User: Here are the two chains.

Target, a precorrin-2 C20-methyltransferase from Hyphomicrobiales: MSDQKAKLVGVGIGPGDPELITVKGVKAIQSADVIVYHETDSHNSNALKIASRWISPSAILQPLTYPVTIQSDSNSDDYKEKLNDFYKKSEQLIETFLKNGKIVVVLAEGDPLFYSSFMYIYDRLGKSYKTEIIAGISSVFGAASVLQVPLCYRNQSFTVLSGVLEKQQLIERLKNGDAFAILKVGRNVEKIRQALAETGLIERALYIERATMENQKIIPLKEVDSEQAPYFSLILIPGQSHQKKG

Starting design, a 91-residue minibinder: MLREKIRRFYEILKKISSEVSKSEVEDAEYVAEKLNDNPDSLDDLAFLHFILRQFIQRYKEKLTDEEREFLEEFKEYLKELILELRRKERR

Modelled complex:
């Protein structure tokens, strides 16, 4: 009769290093009836590698498997429809557990509210069910820590940009800020290099792949091969101290 | 014990390798190697347990009754081992 026990919990698991998960996140994972996680169509999930130590052997494991991506038509209505169907089915699976009174933890790489699929689950279910959201360290902060660079000083702005923006849009945004993170670099790296050169930022730019993970790679941005750059690569343009002795 | 069970799991996985993804094979090989080095690694035991649970769920119709019985027993063995190791950590 009662679903008062039911709870939806978005848990940020951090940028890759298992030791960067929060204590609160660990406790939530250990208390879960159901662990929900996203995986590729080849059943690859970084989220599980990060969190697996804390998952109860008795917890239900519920994968959400992304559809096969049709690489030749990034603007395809067919692709958008498949992705929309995936989110709808994912919501329905989670809601079934919630209606049965379960505590459902959804693992989110990085943070659950920062470019995370959890946001779509929350948009549909968060007002219908008791919900808790546990913050995690985003890849931006993980990268800054590994590169040992401050992001912003004093009143400097920090802007997060998608690498998929058109070059002119990137240039406009890069001219109107102090410090930046550029996500979704991958095959966009040549366009991004051009935008950074035209705005005078290319010598400040730092490139990193898979920050905080075992296979992390730091190389000069000028040496990045667009055919080799992984989708989860990141460019930071850190803020600058205005010290005269600097 | 653990190595023998992992070896038999890997042989079952190879038997149906046309059905199993490359990523699943690589994960099984990775965790087997890690547990050969440190059989008490809680992280790697937990990951193996996850791999095994998903393998049973995804492929049980491709397995013989004997294979399913072994994998279910191996799953329970791992669960008990993980719970015992977690108890020791909380002492």
């Amino acid at each position: 009769m009662s679903d008062q026990k039911a709870k939806l919990v978005g848990v940020g698991i951090g940028p890759g290093d298992p030791e960067l998960i929060t204590v609160k996140g660990v406790k939530a994972i250990q208390s879960a009836d159901v662990i929900v996680y996203h995986e590729t169509d080849s059943h690859n999930s970084n989220a599980l590698k990060i969190a697996s130590r804390w998952i109860s052997p008795s917890a239900i494991l519920q994968p959400l498997t992304y559809p096969v991506t049709i690489q030749s038509d990034s603007n395809s209505d067919d692709y958008k429809e498949k992705l929309n169907d995936f989110y709808k089915k994912s919501e329905q699976l989670i809601e079934t557990f919630l209606k049965n009174g379960k505590i459902v933890v959804v693992l989110a790489e990085g943070d659950p509210l920062f470019y995370s699929s959890f946001m779509y689950i929350y948009d549909r279910l968060g007002k219908s069910y008791k919900t808790e959201i546990i913050a995690g360290i985003s890849s931006v902060f993980g990268a800054a820590s590994v590169l040992q660079v401050p992001l912003c000083y004093r009143n400097q702005s920090f802007t997060v940009l998608s690498g998929v923006l058109e070059k002119q849009q990137l240039i406009e945004r890069l001219k109107n800020g102090d410090a930046f993170a550029i996500l979704k670099v991958g095959r966009n790296v040549e366009k991004i290099r051009q935008a950074l050169a035209e705005t005078g930022l290319i010598e400040r730019a730092l490139y990193i792949e898979r920050a905080t993970m075992e296979n992390q790679k730091i190389i000069p941005l000028k040496e990045v091969d667009s055919e080799q750059a992984p989708y989860f690569s990141l460019i930071l343009i850190p803020g600058q101290s205005h010290q005269k002795k600097g | 014990m653990l190595r023998e069970k992992i070896r038999r799991f890997y042989e079952i996985l190879k038997k149906i390798s046309s059905e199993v993804s490359k990523s699943e094979v690589e994960d099984a090989e990775y965790v087997a190697e890690k547990l050969n080095d440190n059989p008490d690694s809680l992280d790697d035991l937990a990951f193996l347990h996850f791999i095994l649970r998903q393998f049973i769920q995804r492929y049980k119709e491709k397995l013989t009754d004997e294979e399913r019985e072994f994998l279910e027993e191996f799953k329970e063995y791992l669960k008990e081992l993980i719970l015992e190791l977690r108890r020791k950590e909380r002492r």

How does the design sit?

Expert: Every structure and outcome here is computed rather than measured in an assay. The binder's third helix supplies the center: Phe47 lies against target Lys49, and Phe50 against target Tyr37, Leu48 and Leu61. The start of its second helix meets the target loop at Ser42 and His43, while its fourth helix reaches target Arg53 and Pro57.

User: What does the first round, Q54F+R90Q, do?

Expert: It gives a predicted loss, so the starting design stays. Binder Gln54 hydrogen-bonds to target Tyr37, while binder Arg90 has no stable partner. After the swaps the complex cannot be placed reliably, so neither can be singled out.

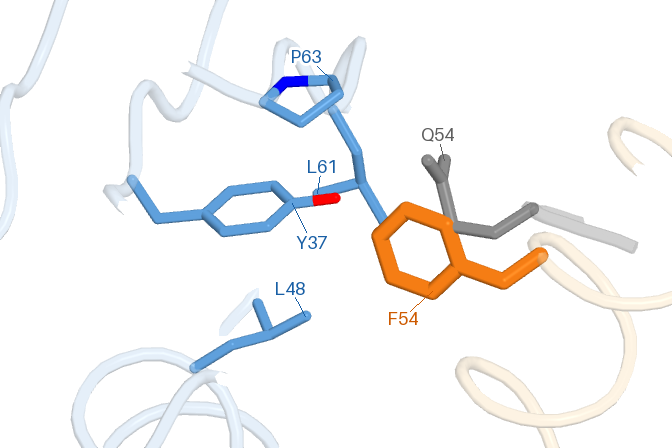
Q54F near target Tyr37, Leu48, Leu61 and Pro63, with the old side chain gray, the new one orange and target residues blue. Dashes in these pictures mark polar contacts in a single prediction; some don't hold up in repeat predictions, and the text doesn't count them.

User: And Y59E+R90Q?

Expert: No predicted change, and neither is kept. Binder Tyr59 only grazes target His43, and neither new side chain holds a contact. The binder shifts, giving up some loop contacts while its Phe47 meets target Ser52.

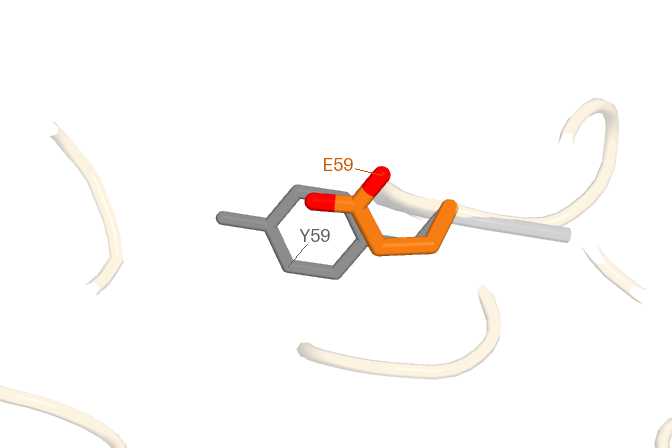
Y59E, with the old binder overlaid on the new pose and no target residue close enough to draw.

User: What about E24D?

Expert: The prediction stays level, so Glu24 remains. The shorter aspartate loses glutamate's contact with target His43. The binder shifts, and new hydrogen bonds to target Lys49 and Arg53 may offset what it gives up.

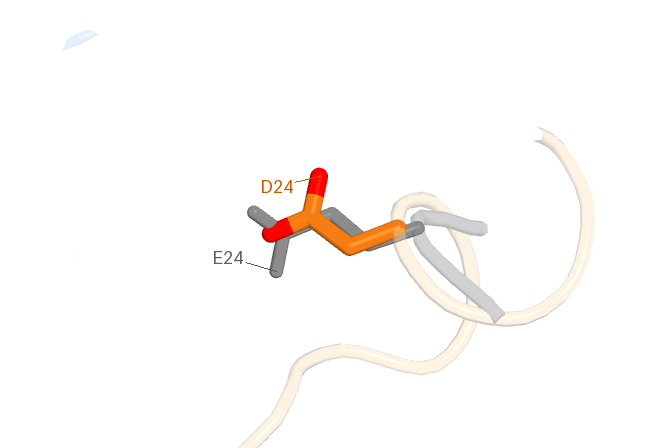
E24D, with the old binder superimposed on the new pose and no target residue in range.

User: How does L42N fare?

Expert: It makes no predicted difference and is set aside. Binder Leu42 rests against target Arg53 and asparagine does not, which suggests this contact contributes little.

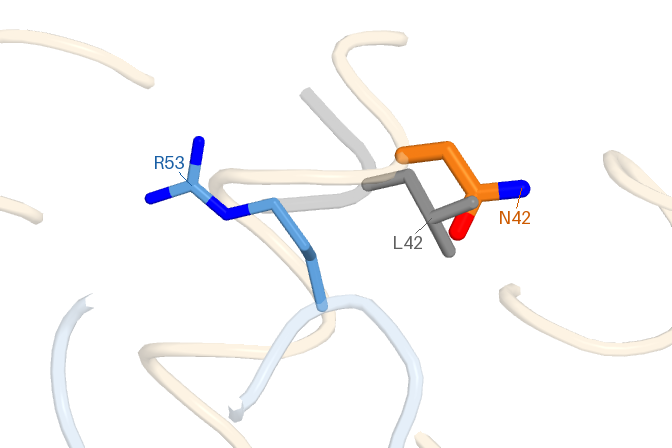
L42N beside target Arg53.

User: What comes of S23G+I82V?

Expert: A large predicted gain, making this the best design so far. Binder Ser23 leans on target Ser42, whereas Gly23 uses its backbone to hydrogen-bond with the target's Ser42 backbone and Asn44. Removing the side chain plausibly lets the chains approach more closely. Binder Asp27 also gains a bond to target Asn44, though binder Gln54 loses its bond to target Tyr37. Val82, like isoleucine, just brushes target Pro57. The contacts point toward glycine, but the swaps are not tested apart.

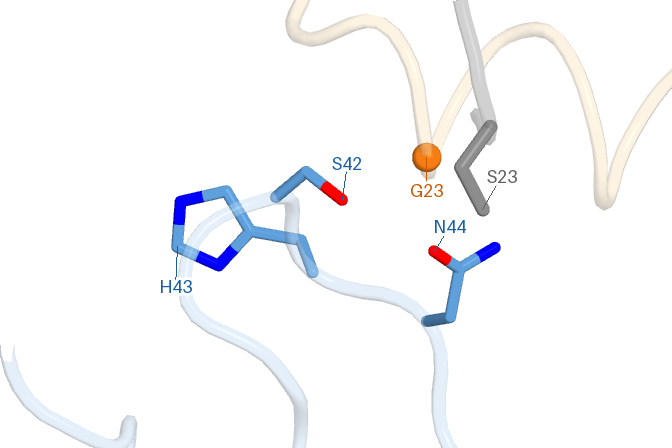
S23G beside target Ser42, His43 and Asn44.

User: And D27E+R86L on that design?

Expert: The result is predicted to be about even, and neither is adopted. Binder position 27 trades target Asn44 for a hydrogen bond to the backbone of target Ser45. Binder Arg86 bonds to the target backbone at Ser52, Arg53 and Ile55, which leucine's side chain cannot do. The swaps may offset each other.

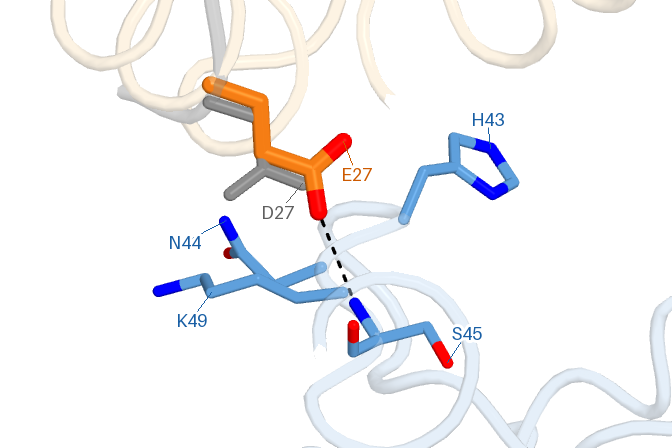
D27E among target His43, Asn44, Ser45 and Lys49.

User: What happens with R58Y?

Expert: It brings a predicted loss, so binder Arg58 stays. Both side chains lie against target His43, but only arginine forms a salt bridge with target Glu39. The missing positive charge may be the cost.

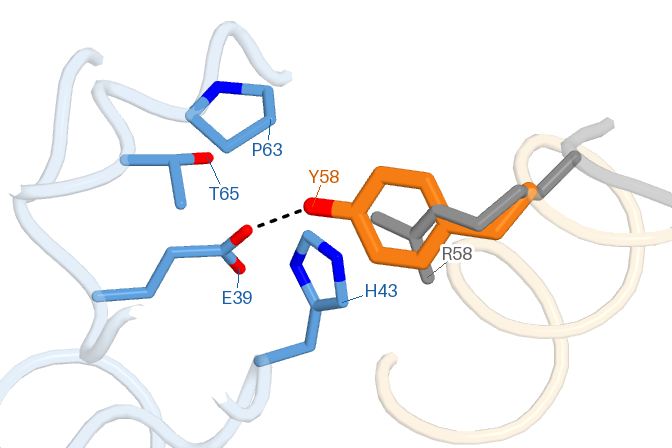
R58Y near target Glu39, His43, Pro63 and Thr65.

User: And D43S?

Expert: This is a predicted gain and is carried forward. Binder Asp43 forms a salt bridge with target Arg53; serine hydrogen-bonds to it instead and still sits against it. Binder His49 gains a bond to the backbone of target Pro57, while binder Arg58 loses its salt bridge. A small, neutral partner may fit here better than a charged one.

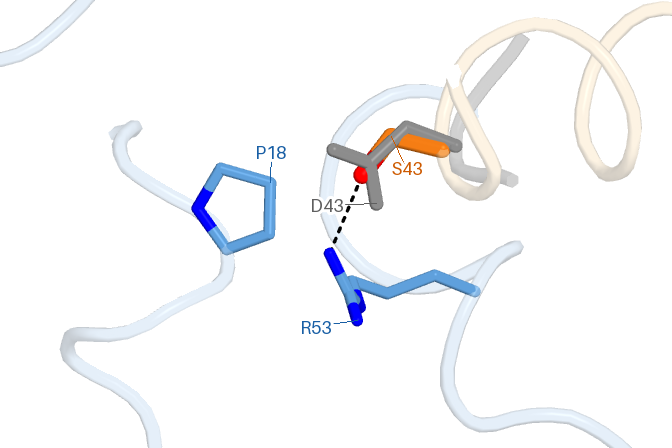
D43S near target Pro18 and Arg53.

User: What does S21A do?

Expert: It is neutral in the prediction and is not kept. Alanine gives up binder Ser21's hydrogen bond to the backbone of target Ser42, but nestles against target Ser42 and His43. That bond appears dispensable.

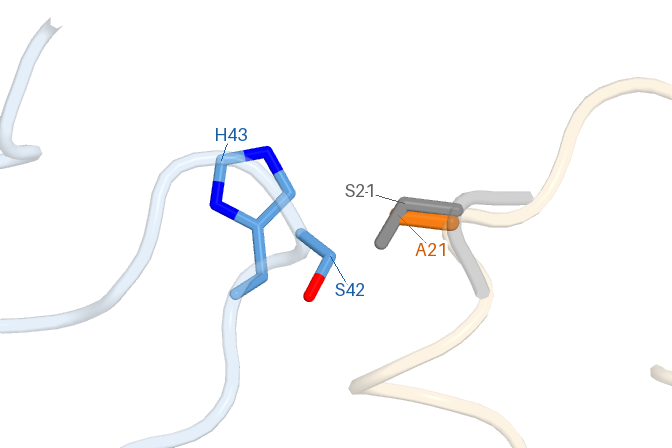
S21A beside target Ser42 and His43.

User: How about L42F+E89L?

Expert: The pair produces a predicted loss and is dropped. Binder Phe42 touches target Arg53 as leucine does, but Leu89 forfeits Glu89's salt bridge to that arginine. The lost charge pair is a plausible cause, though the bulkier ring could also matter.

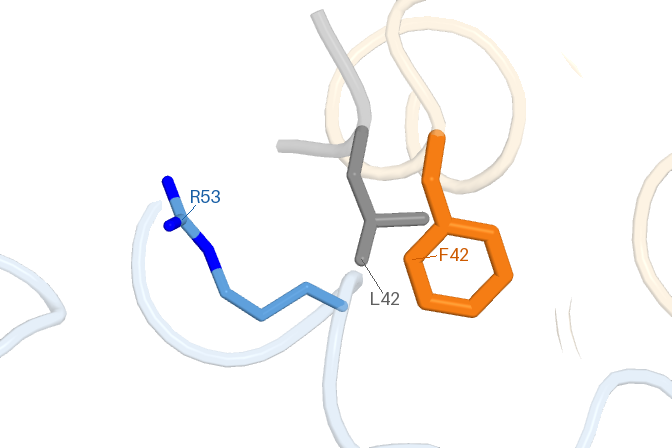
L42F beside target Arg53.

User: And R58Q?

Expert: A predicted loss, leaving arginine in place. Binder Arg58 lies against target His43, and the shorter glutamine finds no lasting contact. Since tyrosine keeps that contact and also fares worse, reach and charge together may be what suits this spot.

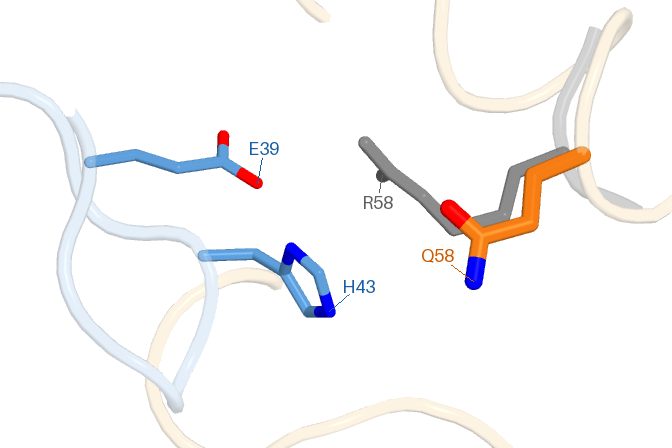
R58Q near target Glu39 and His43.

User: What about Y30L+R58H?

Expert: They give a large predicted loss and are discarded. Leucine loses binder Tyr30's contact with target Lys49, while binder His58 still touches target His43. The binder shifts, and its Ser21 and Gly23 let go of target Ser42. Either swap could be responsible.

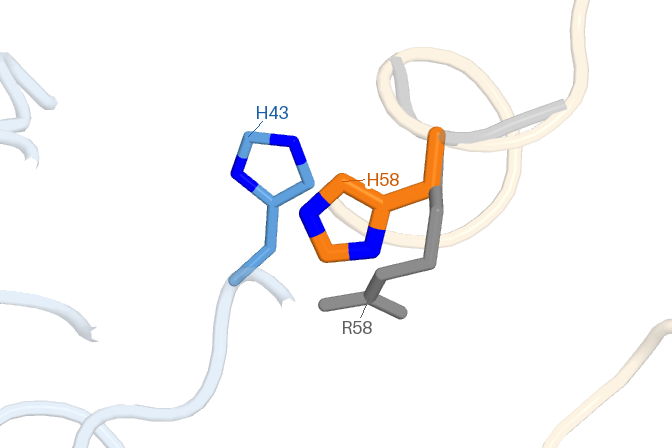
R58H beside target His43, with the old binder overlaid on the new pose.

User: How does R86Q fare?

Expert: It yields a predicted gain and joins the best design so far. Glutamine keeps binder Arg86's hydrogen bonds to the target backbone at Arg53 and Ile55, losing the one at Ser52, and binder Arg58 regains its bridge to target Glu39. Shedding positive charge near target Arg53 may help; leucine sheds it too, but sacrifices the bonds.

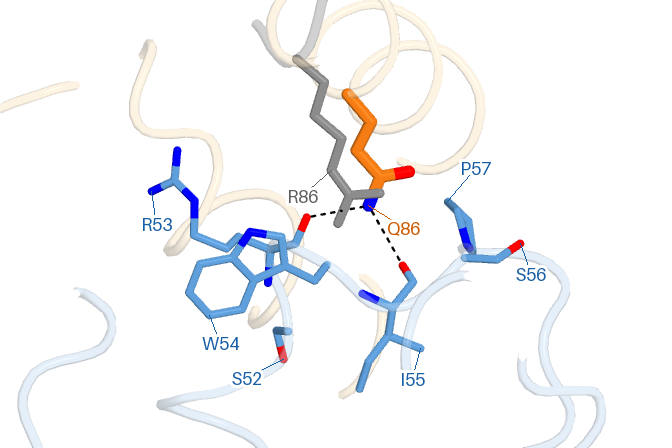
R86Q beside the target stretch from Ser52 to Pro57.

User: And D27N+H49Y?

Expert: Together they make a predicted gain, and both are kept. Binder position 27 moves from target Asn44 to a hydrogen bond with the backbone of target His43. Binder His49 at this stage only rests on target Pro57; tyrosine does so and bonds to its backbone too. Binder Gln54 also meets target Leu61. The credit cannot be divided between the swaps.

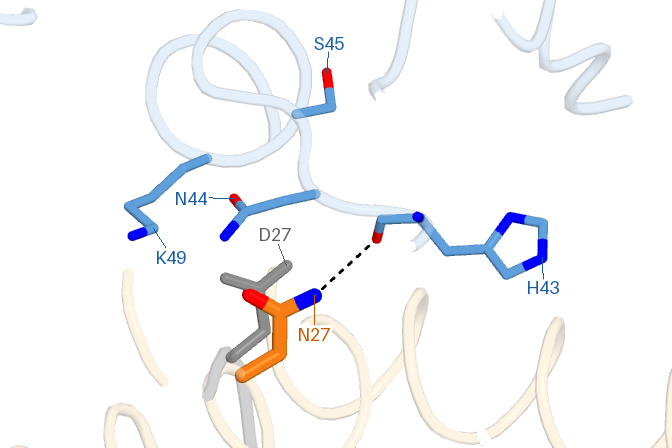
D27N among target His43, Asn44, Ser45 and Lys49.

User: What does Y49W do?

Expert: It causes a large predicted loss, so binder Tyr49 stays. Tryptophan still lies on target Pro57 but lacks the hydrogen bond. Binder Phe50 loses that proline, and binder Gly23 and Glu24 lose their backbone bonds to target Ser42. The larger ring may unseat the binder enough to disturb the distant loop.

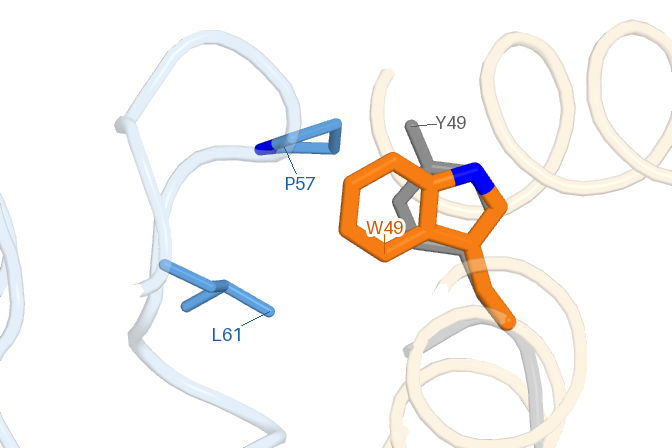
Y49W near target Pro57 and Leu61.

User: And E24H?

Expert: No predicted change, and binder Glu24 is retained. Histidine keeps the contact with target His43 but loses the backbone bond to target Ser42. New bonds from binder Glu26 and Asn27 to target Asn44 may compensate.

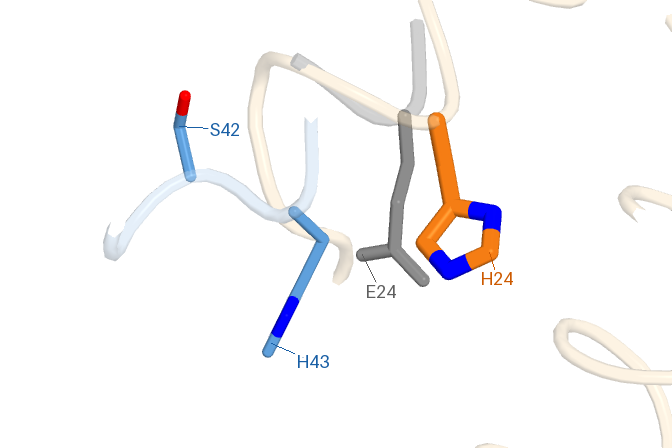
E24H beside target Ser42 and His43.

User: What about A46M?

Expert: The outcome is a predicted loss, so alanine stays. Binder Ala46 sits against target Ser52, and methionine extends to target Arg53 and Pro57 as well. However, binder Ser43 loses its bond to that arginine, and binder Val82 loses the proline. The longer side chain probably crowds its neighbors.

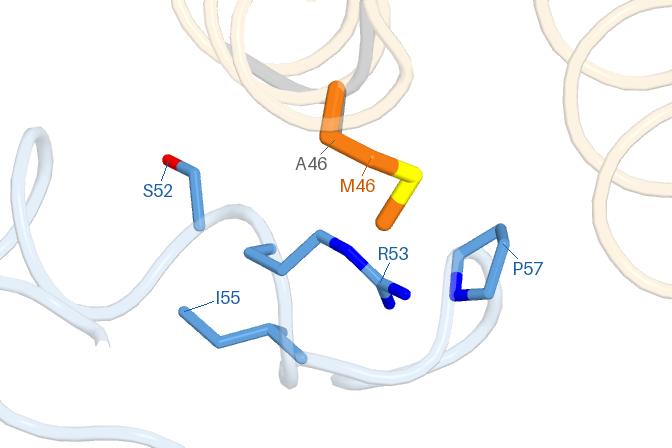
A46M among target Ser52, Arg53, Ile55 and Pro57.

User: Which design is best overall?

Expert: The one carrying S23G+D27N+D43S+H49Y+I82V+R86Q, a large predicted gain over the start, with a confidently modelled interface.

Final sequence: MLREKIRRFYEILKKISSEVSKGEVENAEYVAEKLNDNPDSLSDLAFLYFILRQFIQRYKEKLTDEEREFLEEFKEYLKELVLELQRKERR

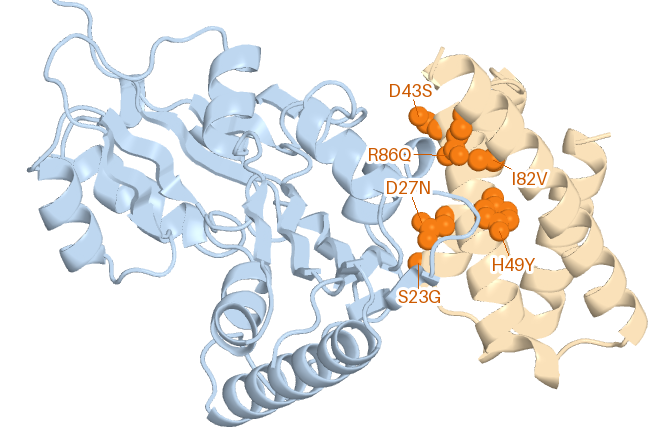
The final complex, target pale blue and binder pale orange, with side chains that differ from the start as orange spheres.

User: What does this target want from a binder?

Expert: The predictions favor an aromatic center flanked by hydrogen bonds to the target's backbone. Binder Phe47 and Phe50 cover the patch around target Leu48, though neither is varied. Binder Tyr49 lies on target Pro57 and bonds to its backbone, as does binder Arg53. At the target's Ser42 loop, binder Gly23 and Asn27 are favored, each having arrived with another swap. Near target Arg53, the preference is for small, polar serine at binder position 43 and neutral glutamine at 86, probably with Glu89 retained. Binder position 58 does best with arginine, while 21, 24 and 42 tolerate some change.

The predictions argue against extra bulk, such as methionine at binder position 46 or tryptophan at 49, and against replacing binder Arg58. A side chain that touches more of the target can still lower predicted binding if it displaces the contacts around it.